# Mutating a minibinder against a putative phage baseplate component

The target was a putative phage baseplate component from Escherichia coli.

Target sequence: MNDLETLLRQTIRVGVVSDIDDGDVTARVTFDDQDNVTSAKLSVIVKNTDKNADYWMPDIGEQVLCIFHPAGPQQGFILGSFYDETQKPPSNTVNKRVIRFNNGTRIEVDRESKFTPC

Starting binder sequence: SSPREREAARLISEMRRLLSAYQRLRAVLAIVEDIIRHVGNGEHRKLLKEIAAHLKMLIRRAERYMGETIAAAAGNPRLKRKLERMAREGMQ

A model of the two together, with the target as the first chain:
């Protein structure tokens, strides 16, 4: 039982982005539950990477979910970020999809609206 | 509580922890397999497949531990049947 819980904890981890590489679409993540160990560069998962292609980087200081190869923290992926109680999401309804930048720029679609601004 | 009652509570608690880990592992495996179907980079897909294989190994290990927990109740047939029911229902 303890070895299973240990291996699960090492495979699936939450940490804080501590370094980013814009050009590689990778980031390093620091985990404060093990003496503030910092990962190698982890690839950031996006939906498309070829003909249609996505670019979505997390920021330094952002809390992210990671998954690791069994060879340890040198090979893995950032799956995404999630809100906790210290963060305020840009919407409170399932009816909207919102992209907000910290300078106030906003893209929003509301499925209850007949107009879709771009 | 008696030593027998404390051991039964320990085995029930162990089974609950194992089922929680099992269910989490299966949920993460489903996410990884979905990503594999959609990722365009072959090197990323290869690494994700290796991660998926690791998750499957951990799921089999959880199943083995559940069997060992049930076996530890061999001297208590009522408890053994309870643990078997818990495992069967939790693995659906």
């Amino acid at each position: 039982m303890n070895d299973l819980e240990t291996l699960l904890r090492q495979t699936i981890r939450v940490g804080v982005v501590s370094d980013i590489d814009d050009g590689d679409v990778t980031a390093r993540v620091t985990f404060d539950d093990q003496d503030n160990v910092t990962s190698a560069k982890l690839s950031v998962i996006v939906k498309n990477t070829d003909k249609n292609a996505d670019y979505w980087m997390p920021d330094i200081g952002e809390q992210v979910l990671c998954i690791f190869h069994p060879a340890g923290p040198q090979q893995g992926f950032i799956l995404g970020s999630f809100y906790d109680e210290t963060q305020k999401p840009p919407s409170n309804t399932v009816n909207k999809r919102v992209i907000r930048f910290n300078n106030g720029t906003r893209i929003e679609v509301d499925r209850e609206s007949k107009f879709t601004p771009c | 509580s008696s030593p027998r009652e404390r051991e039964a509570a320990r085995l029930i608690s162990e089974m609950r922890r194992l089922l929680s880990a099992y269910q989490r592992l299966r949920a993460v495996l489903a996410i990884v397999e979905d990503i594999i179907r959609h990722v365009g980079n072959g090197e990323h897909r290869k690494l994700l497949k290796e991660i998926a294989a690791h998750l499957k190994m951990l799921i089999r290990r959880a199943e083995r531990y559940m069997g060992e927990t049930i076996a530890a109740a061999a001297g208590n047939p009522r408890l053994k049947r309870k643990l078997e029911r818990m495992a069967r229902e939790g693995m659906q």

Nothing was measured in a laboratory: all structures and effects described here were computed predictions.

## The binder's second helix

The first variant carried p.Arg61Met in helix 2, where the arginine had formed a salt bridge with target Asp3. The predicted effect was positive, and this variant replaced the starting design as the reference, the design on which further mutations were made and judged. Met61 lay against target Asp3, Leu4 and Leu7. Covering the leucines with a flexible, nonpolar side chain was probably worth more than the lost charge pair.

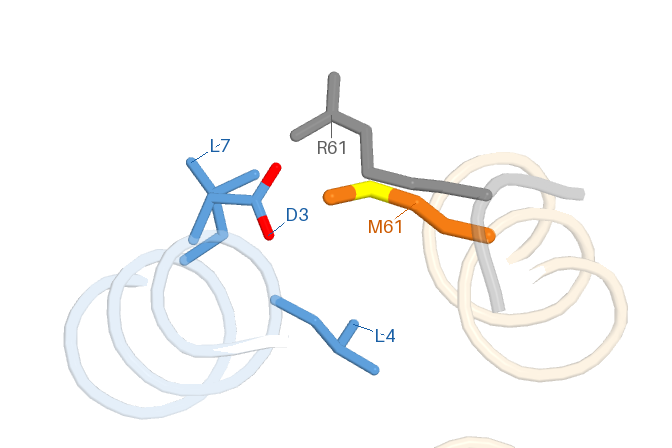
Binder mutation p.Arg61Met, with the old side chain in gray, the new one in orange, and target Asp3, Leu4 and Leu7 in blue. These views use one predicted model apiece and draw its polar contacts as dashes; some don't hold up in repeat predictions, and the text doesn't count them.

Next came p.Ala27Asn/p.His54Tyr/p.Arg85Ser. Binder His54 had hydrogen-bonded to target Thr11 and rested against Thr11 and Pro70, while binder Ala27 in helix 1 and Arg85 in helix 3 had no consistent contact with the target. Predicted affinity was essentially unchanged, and the reference was kept. Tyr54 met the same partners without the hydrogen bond, and Asn27 and Ser85 stayed out of the interface. One flat ring could apparently stand in for another.

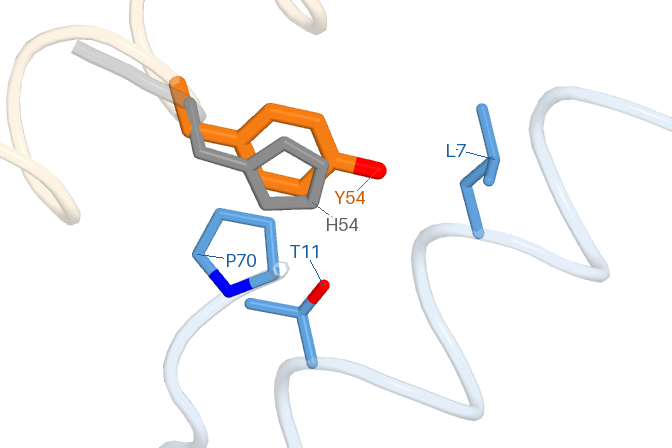
Binder mutation p.His54Tyr beside target Leu7, Thr11 and Pro70.

The mutation p.Glu50Tyr replaced a helix 2 glutamate that had hydrogen-bonded to target His69. The modelled interaction became much weaker, and the variant was discarded. Tyr50 leaned on His69 and Pro70 in a target loop but made no hydrogen bond to them. The histidine seemed better served by a carboxylate partner than by extra aromatic surface.

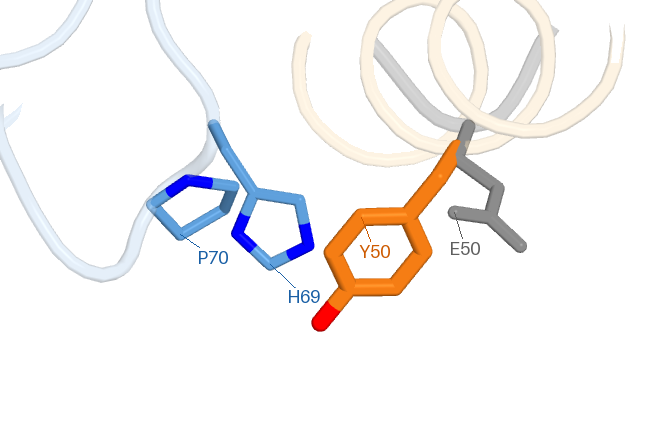
Binder mutation p.Glu50Tyr with target His69 and Pro70.

One position along, p.Ile51Met altered a residue seated among target Ile67, Phe68, His69 and Phe77. Predicted affinity decreased sharply, so isoleucine stayed. Met51 reached the same residues, and contacts alone did not explain the loss. The branched, more rigid isoleucine may have matched this largely hydrophobic patch better while giving up less freedom of movement.

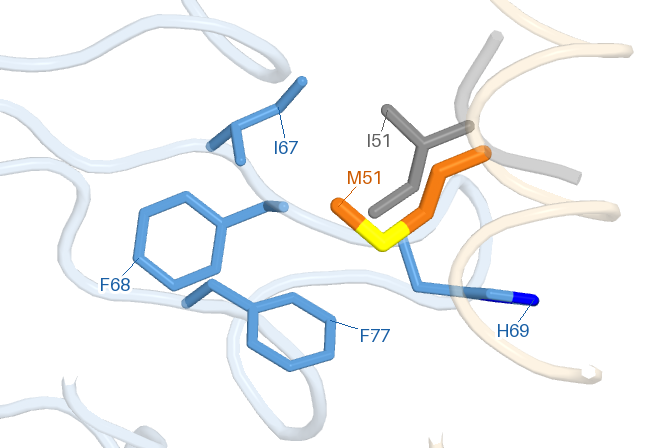
Binder mutation p.Ile51Met among target Ile67, Phe68, His69 and Phe77.

## The target's N-terminal segment

In helix 1, p.Val28Ser exchanged a valine that had touched target Ile12 for a small polar residue. The predicted effect was neutral, and the mutation was not adopted. Ser28 still reached Ile12, which suggested that little depended on the valine's methyl groups.

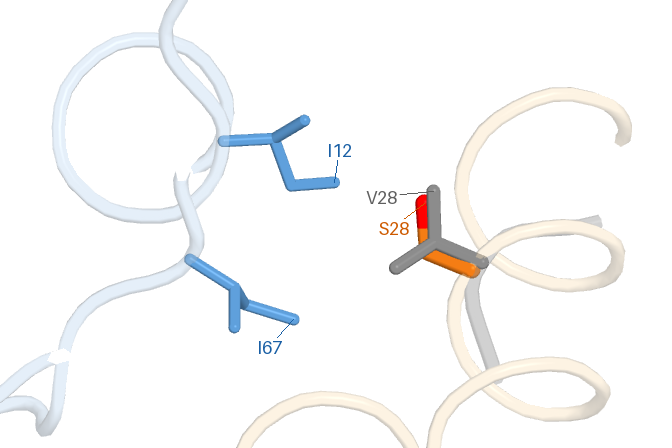
Binder mutation p.Val28Ser near target Ile12 and Ile67.

Two turns earlier in that helix, p.Ala21Glu replaced an alanine that had only grazed target Leu4 and Leu8. The predicted effect was strongly negative, and the reference stood. The variant could not be placed reliably on the target, so its contacts were unknown. A plausible cause was the cost of stripping water from a carboxylate beside leucines, which offer it no polar partner.

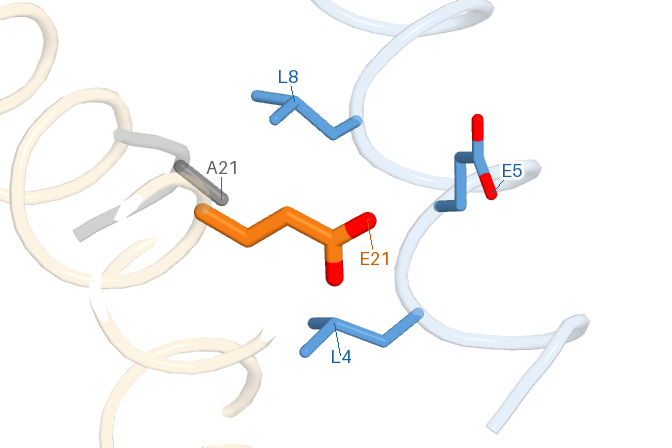
Binder mutation p.Ala21Glu with target Leu4, Glu5 and Leu8.

The variant p.Leu58Glu changed a helix 2 leucine that had nestled against target Leu4 and Leu7. A large decrease in predicted affinity followed, and leucine was retained. Again no trustworthy arrangement of the complex emerged. The mutation probably both removed hydrophobic packing and set a charge against the nonpolar face of the target helix.

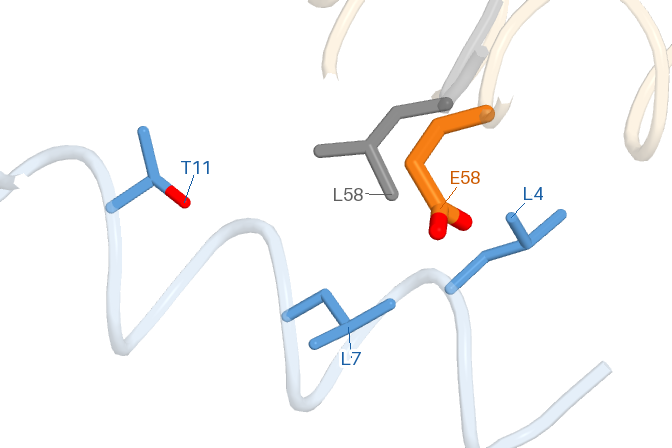
Binder mutation p.Leu58Glu with target Leu4, Leu7 and Thr11.

With p.Glu14Ile, helix 1 exchanged a glutamate that had lightly brushed target Met1. The modelled interaction became stronger, and the variant, now carrying Ile14 and Met61, became the reference. Ile14 also made only marginal contact with Met1, leaving the gain without a clear structural explanation. A nonpolar neighbour may simply have suited the methionine better than a charged one.

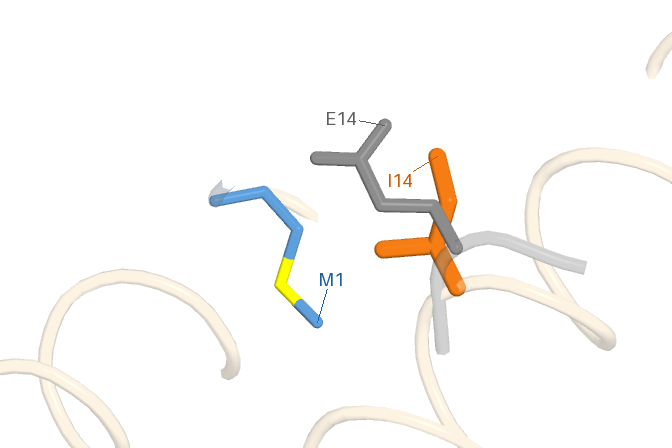
Binder mutation p.Glu14Ile next to target Met1.

The mutation p.Met61Val shortened the helix 2 side chain that had spanned target Asp3, Leu4 and Leu7. Predicted affinity decreased greatly, and Met61 was kept. Val61 scarcely reached Leu4. Elsewhere, binder Tyr65 lost its hydrogen bond to the backbone of target Met1 and its packing against Asp3, and binder Glu50 no longer rested on target His69. Valine was probably too short to cover the leucines, and its β-branching is also less favourable in a helix.

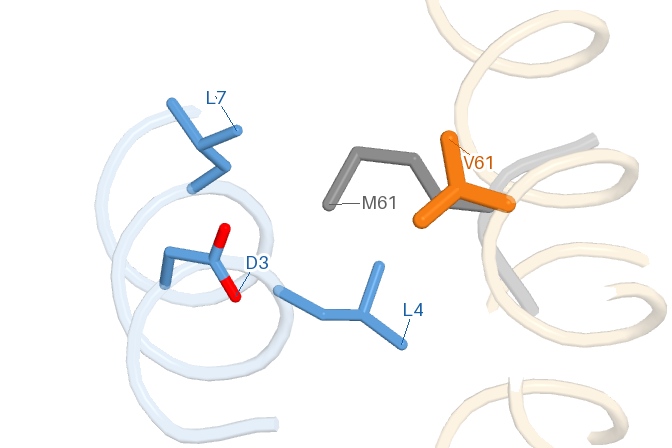
Binder mutation p.Met61Val opposite target Asp3, Leu4 and Leu7.

In p.Arg17Ser, the helix 1 arginine being replaced had lain along target Met1 and formed a salt bridge with target Glu5. The predicted effect was negative, and the variant was set aside. Ser17 had no salt bridge and only a glancing contact with Met1, while binder Tyr65 lost its packing against target Asp3. Arginine appeared to do two jobs, supplying a charged tip and a long aliphatic stem.

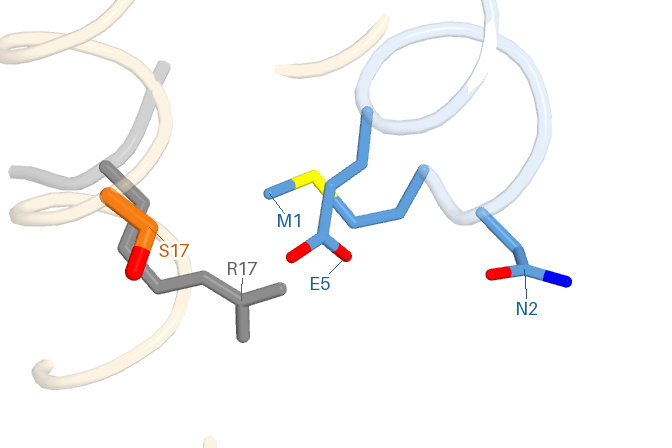
Binder mutation p.Arg17Ser with target Met1, Asn2 and Glu5.

## The surfaces around target Phe77 and Leu4

The variant p.Ile51Phe returned to the binder isoleucine lodged against target Ile67, Phe68, His69 and Phe77. The modelled interaction weakened, and the reference was unchanged. Phe51 kept those partners, but packing was lost between binder Glu50 and target His69 and between binder Tyr65 and target Asp3. The ring may have shifted helix 2. Together with the methionine result, this suggested that the site selected for shape as well as hydrophobicity.

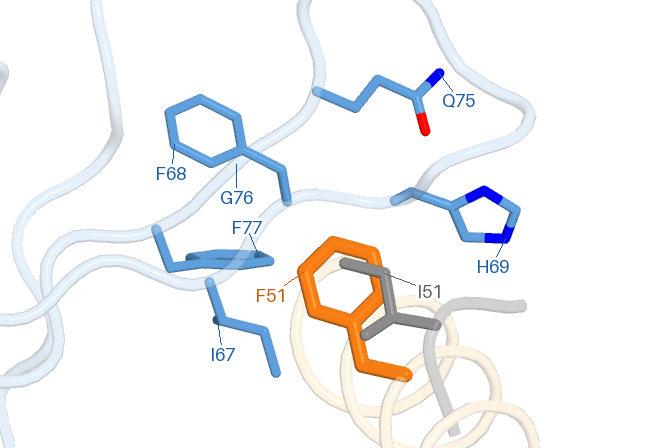
Binder mutation p.Ile51Phe among target Ile67, Phe68, His69, Gln75, Gly76 and Phe77.

The combination p.Ile35Phe/p.Leu47Thr/p.Ala62Ile involved both interface helices. Binder Ile35 had contacted target Ile45, binder Leu47 had covered target His69, Gln75 and Phe77, and binder Ala62 had just reached target Leu4. The predicted effect was strongly negative, and none of the mutations was kept. Phe35 still met Ile45, Thr47 retained only Phe77, and Ile62 pressed on Leu4. Binder Leu58 lost its own contact with Leu4, and binder Tyr65 lost both its packing and its hydrogen bond with target Asp3. Crowding by Ile62 was a possible cause, but it could not be separated from the other changes.

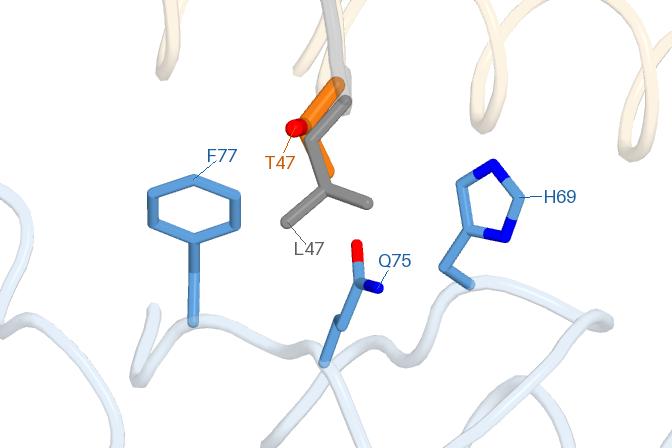
Binder mutation p.Leu47Thr with target His69, Gln75 and Phe77.

In p.Ala21Met/p.Ile35Ala/p.Leu47Ile, binder Ile35 (on target Ile45) and Leu47 (on target His69, Gln75 and Phe77) changed again, along with the alanine that had skimmed target Leu4 and Leu8. Predicted affinity increased, and all three mutations entered the reference. Met21 stretched across target Met1, Leu4, Glu5 and Leu8, while Ala35 kept Ile45 and Ile47 kept only Phe77. In addition, binder Ile14 settled onto target Met1, binder Ile31 met target Leu79, and binder Asp34 formed a salt bridge with target Lys47. Methionine may have filled a gap while the smaller Ala35 let helix 1 sit closer, although no mutation was tested alone.

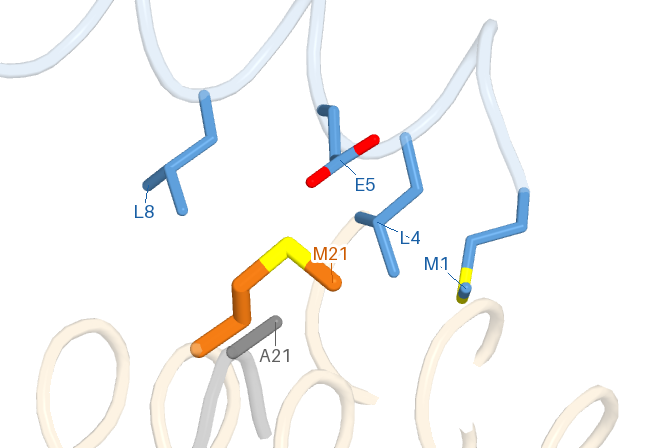
Binder mutation p.Ala21Met with target Met1, Leu4, Glu5 and Leu8.

The next variant was p.Met21Phe/p.His44Thr/p.Tyr65Lys. Binder Met21 had the contacts just described, and binder His44 had hydrogen-bonded to target Ser43 and touched Phe77. At the other end of helix 2, Tyr65 had rested on target Met1, Asp3 and Leu4, with hydrogen bonds to Asp3 and the Met1 backbone. The modelled interaction became far weaker, and the variant was dropped. Phe21 kept the methionine's partners, but Thr44 retained only Phe77 and Lys65 only its packing against Met1 and Leu4. The missing hydrogen bonds offered a likely explanation, though the bulk of Phe21 could also have contributed.

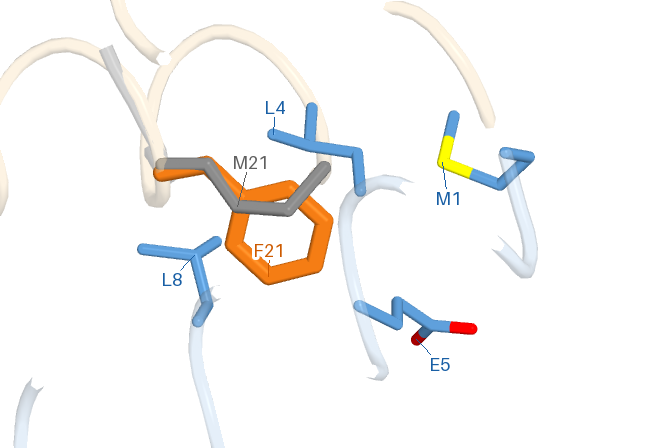
Binder mutation p.Met21Phe facing target Met1, Leu4, Glu5 and Leu8.

## The region around target Leu8, Thr11 and Ile12

The mutation p.His54Leu replaced the helix 2 histidine that had hydrogen-bonded to target Thr11 and lain against Thr11 and Pro70. Predicted affinity decreased steeply, and histidine remained. Leu54 touched both residues without the hydrogen bond. Because tyrosine had also lost that bond with no evident penalty, the more likely requirement was a flat ring or some polar character.

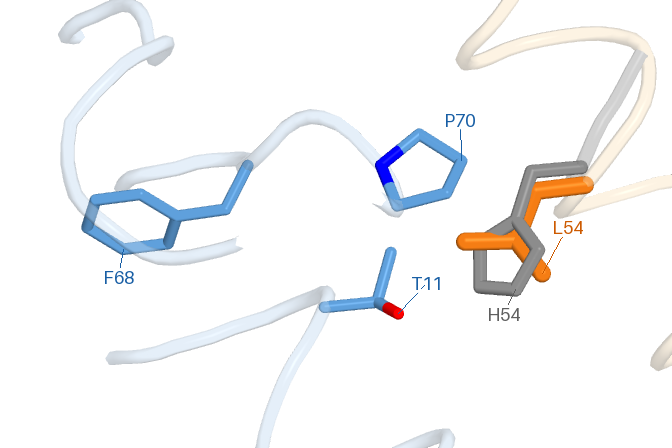
Binder mutation p.His54Leu with target Thr11, Phe68 and Pro70.

Three binder leucines changed in p.Leu25Arg/p.Leu55Met/p.Leu58Phe. Leu25 in helix 1 had contacted target Leu8, while in helix 2 Leu55 had met target Ile12 and Ile67 and Leu58 had met target Leu4 and Leu7. The predicted effect was large and negative, so the reference held. No dependable binding geometry was obtained. A charge in this hydrophobic region, an oversized ring at position 58 or altered packing at 55 could each have been responsible.

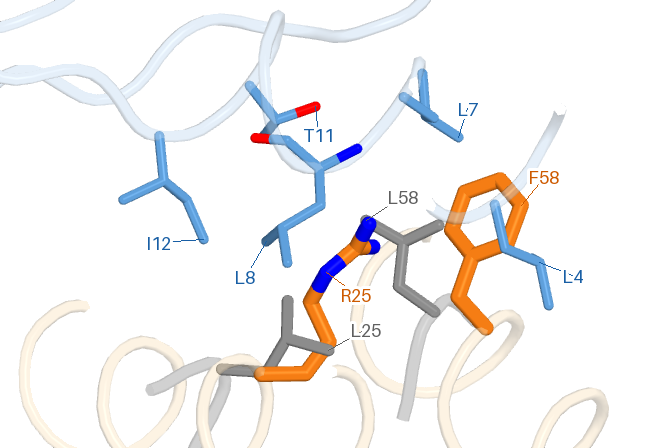
Binder mutations p.Leu25Arg/p.Leu58Phe with target Leu4, Leu7, Leu8, Thr11 and Ile12.

The variant p.Ile14Leu/p.Leu25Lys/p.Leu48Ile altered binder Ile14 on target Met1, binder Leu25 on target Leu8, and binder Leu48 on target Ile45 and Phe77. The modelled interaction weakened severely, and the mutations were not carried forward. The binder's position was too uncertain to assign contacts. Suspicion fell on the positive charge at position 25, shared with the preceding variant, but neither variant isolated it.

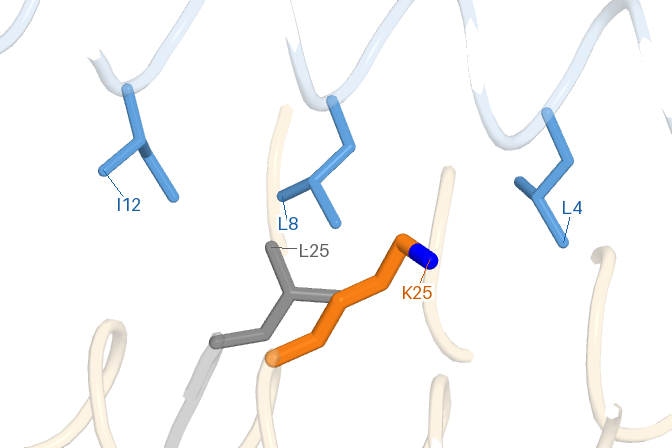
Binder mutation p.Leu25Lys near target Leu4, Leu8 and Ile12.

With p.Val28Thr, the binder valine against target Ile12 gave way to a polar residue of similar shape. Predicted affinity stayed about level, and valine was kept. Thr28 preserved the contact. As with serine, the position seemed to tolerate a small hydroxyl-bearing side chain.

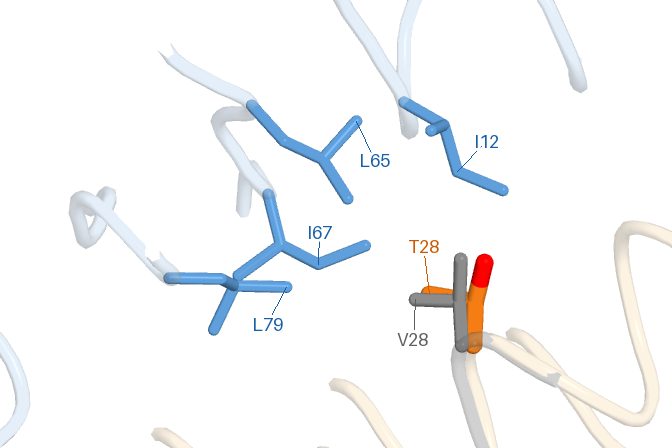
Binder mutation p.Val28Thr with target Ile12, Leu65, Ile67 and Leu79.

The mutation p.Leu25Ala trimmed the helix 1 leucine that had rested on target Leu8. The modelled interaction was about as strong as before, and the reference stayed. Ala25 made only faint contact with target Leu8 and Ile12, but binder Leu55 now reached target Thr11 and binder Leu58 reached Leu8. These neighbours may have compensated. Loss of the leucine alone was therefore unlikely to explain the arginine and lysine variants.

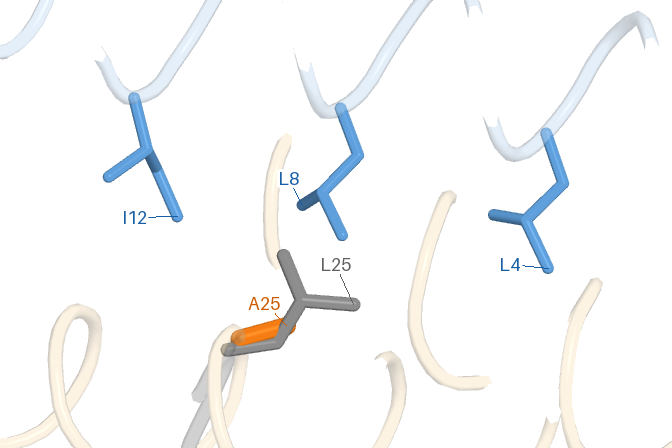
Binder mutation p.Leu25Ala beside target Leu4, Leu8 and Ile12.

## The interface as a whole

The best design carried p.Glu14Ile/p.Ala21Met/p.Ile35Ala/p.Leu47Ile/p.Arg61Met. Its modelled interaction was much stronger than that of the starting design, and its interface was predicted with confidence.

Final binder sequence: SSPREREAARLISIMRRLLSMYQRLRAVLAIVEDAIRHVGNGEHRKILKEIAAHLKMLIRMAERYMGETIAAAAGNPRLKRKLERMAREGMQ

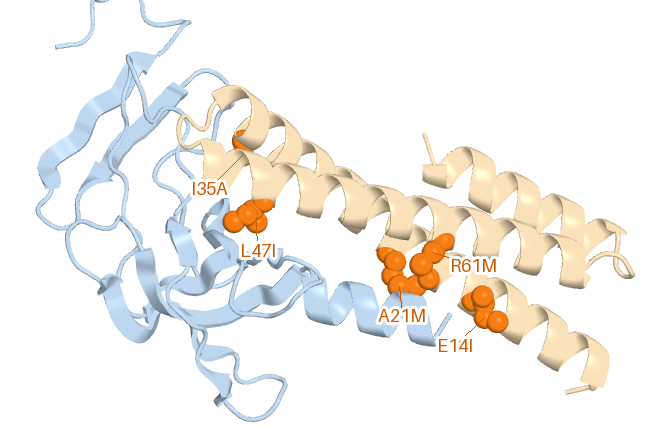
The whole final complex, with the target in pale blue, the binder in pale orange, and side chains that differ from the start as orange spheres.

The predictions favoured nonpolar cover for target Met1, Leu4, Leu7 and Leu8, supplied by binder Ile14, Leu18, Leu58 and the long methionines at 61 and 21, although Met21 was only tested in combination. At the patch around target Ile67, Phe68 and Phe77, they preferred isoleucine at binder position 51, accompanied in the best design by Ile47, Leu48 and Leu55.

Around these hydrophobic surfaces, the predictions favoured binder Arg17 for target Glu5, binder Glu50 for target His69, and histidine or tyrosine at binder position 54. The hydrogen bonds of binder His44 and Tyr65 also appeared worth keeping, on the evidence of a combined variant. Binder position 28 accepted small polar residues, and position 25 accepted alanine.

The predictions disfavoured glutamate at binder positions 21 and 58, short side chains at 17 and 61, tyrosine at 50, methionine or phenylalanine at 51, leucine at 54 and, less certainly, a positive charge at 25. Overall, they favoured hydrophobic side chains of matching length and shape, bordered by well-paired polar groups.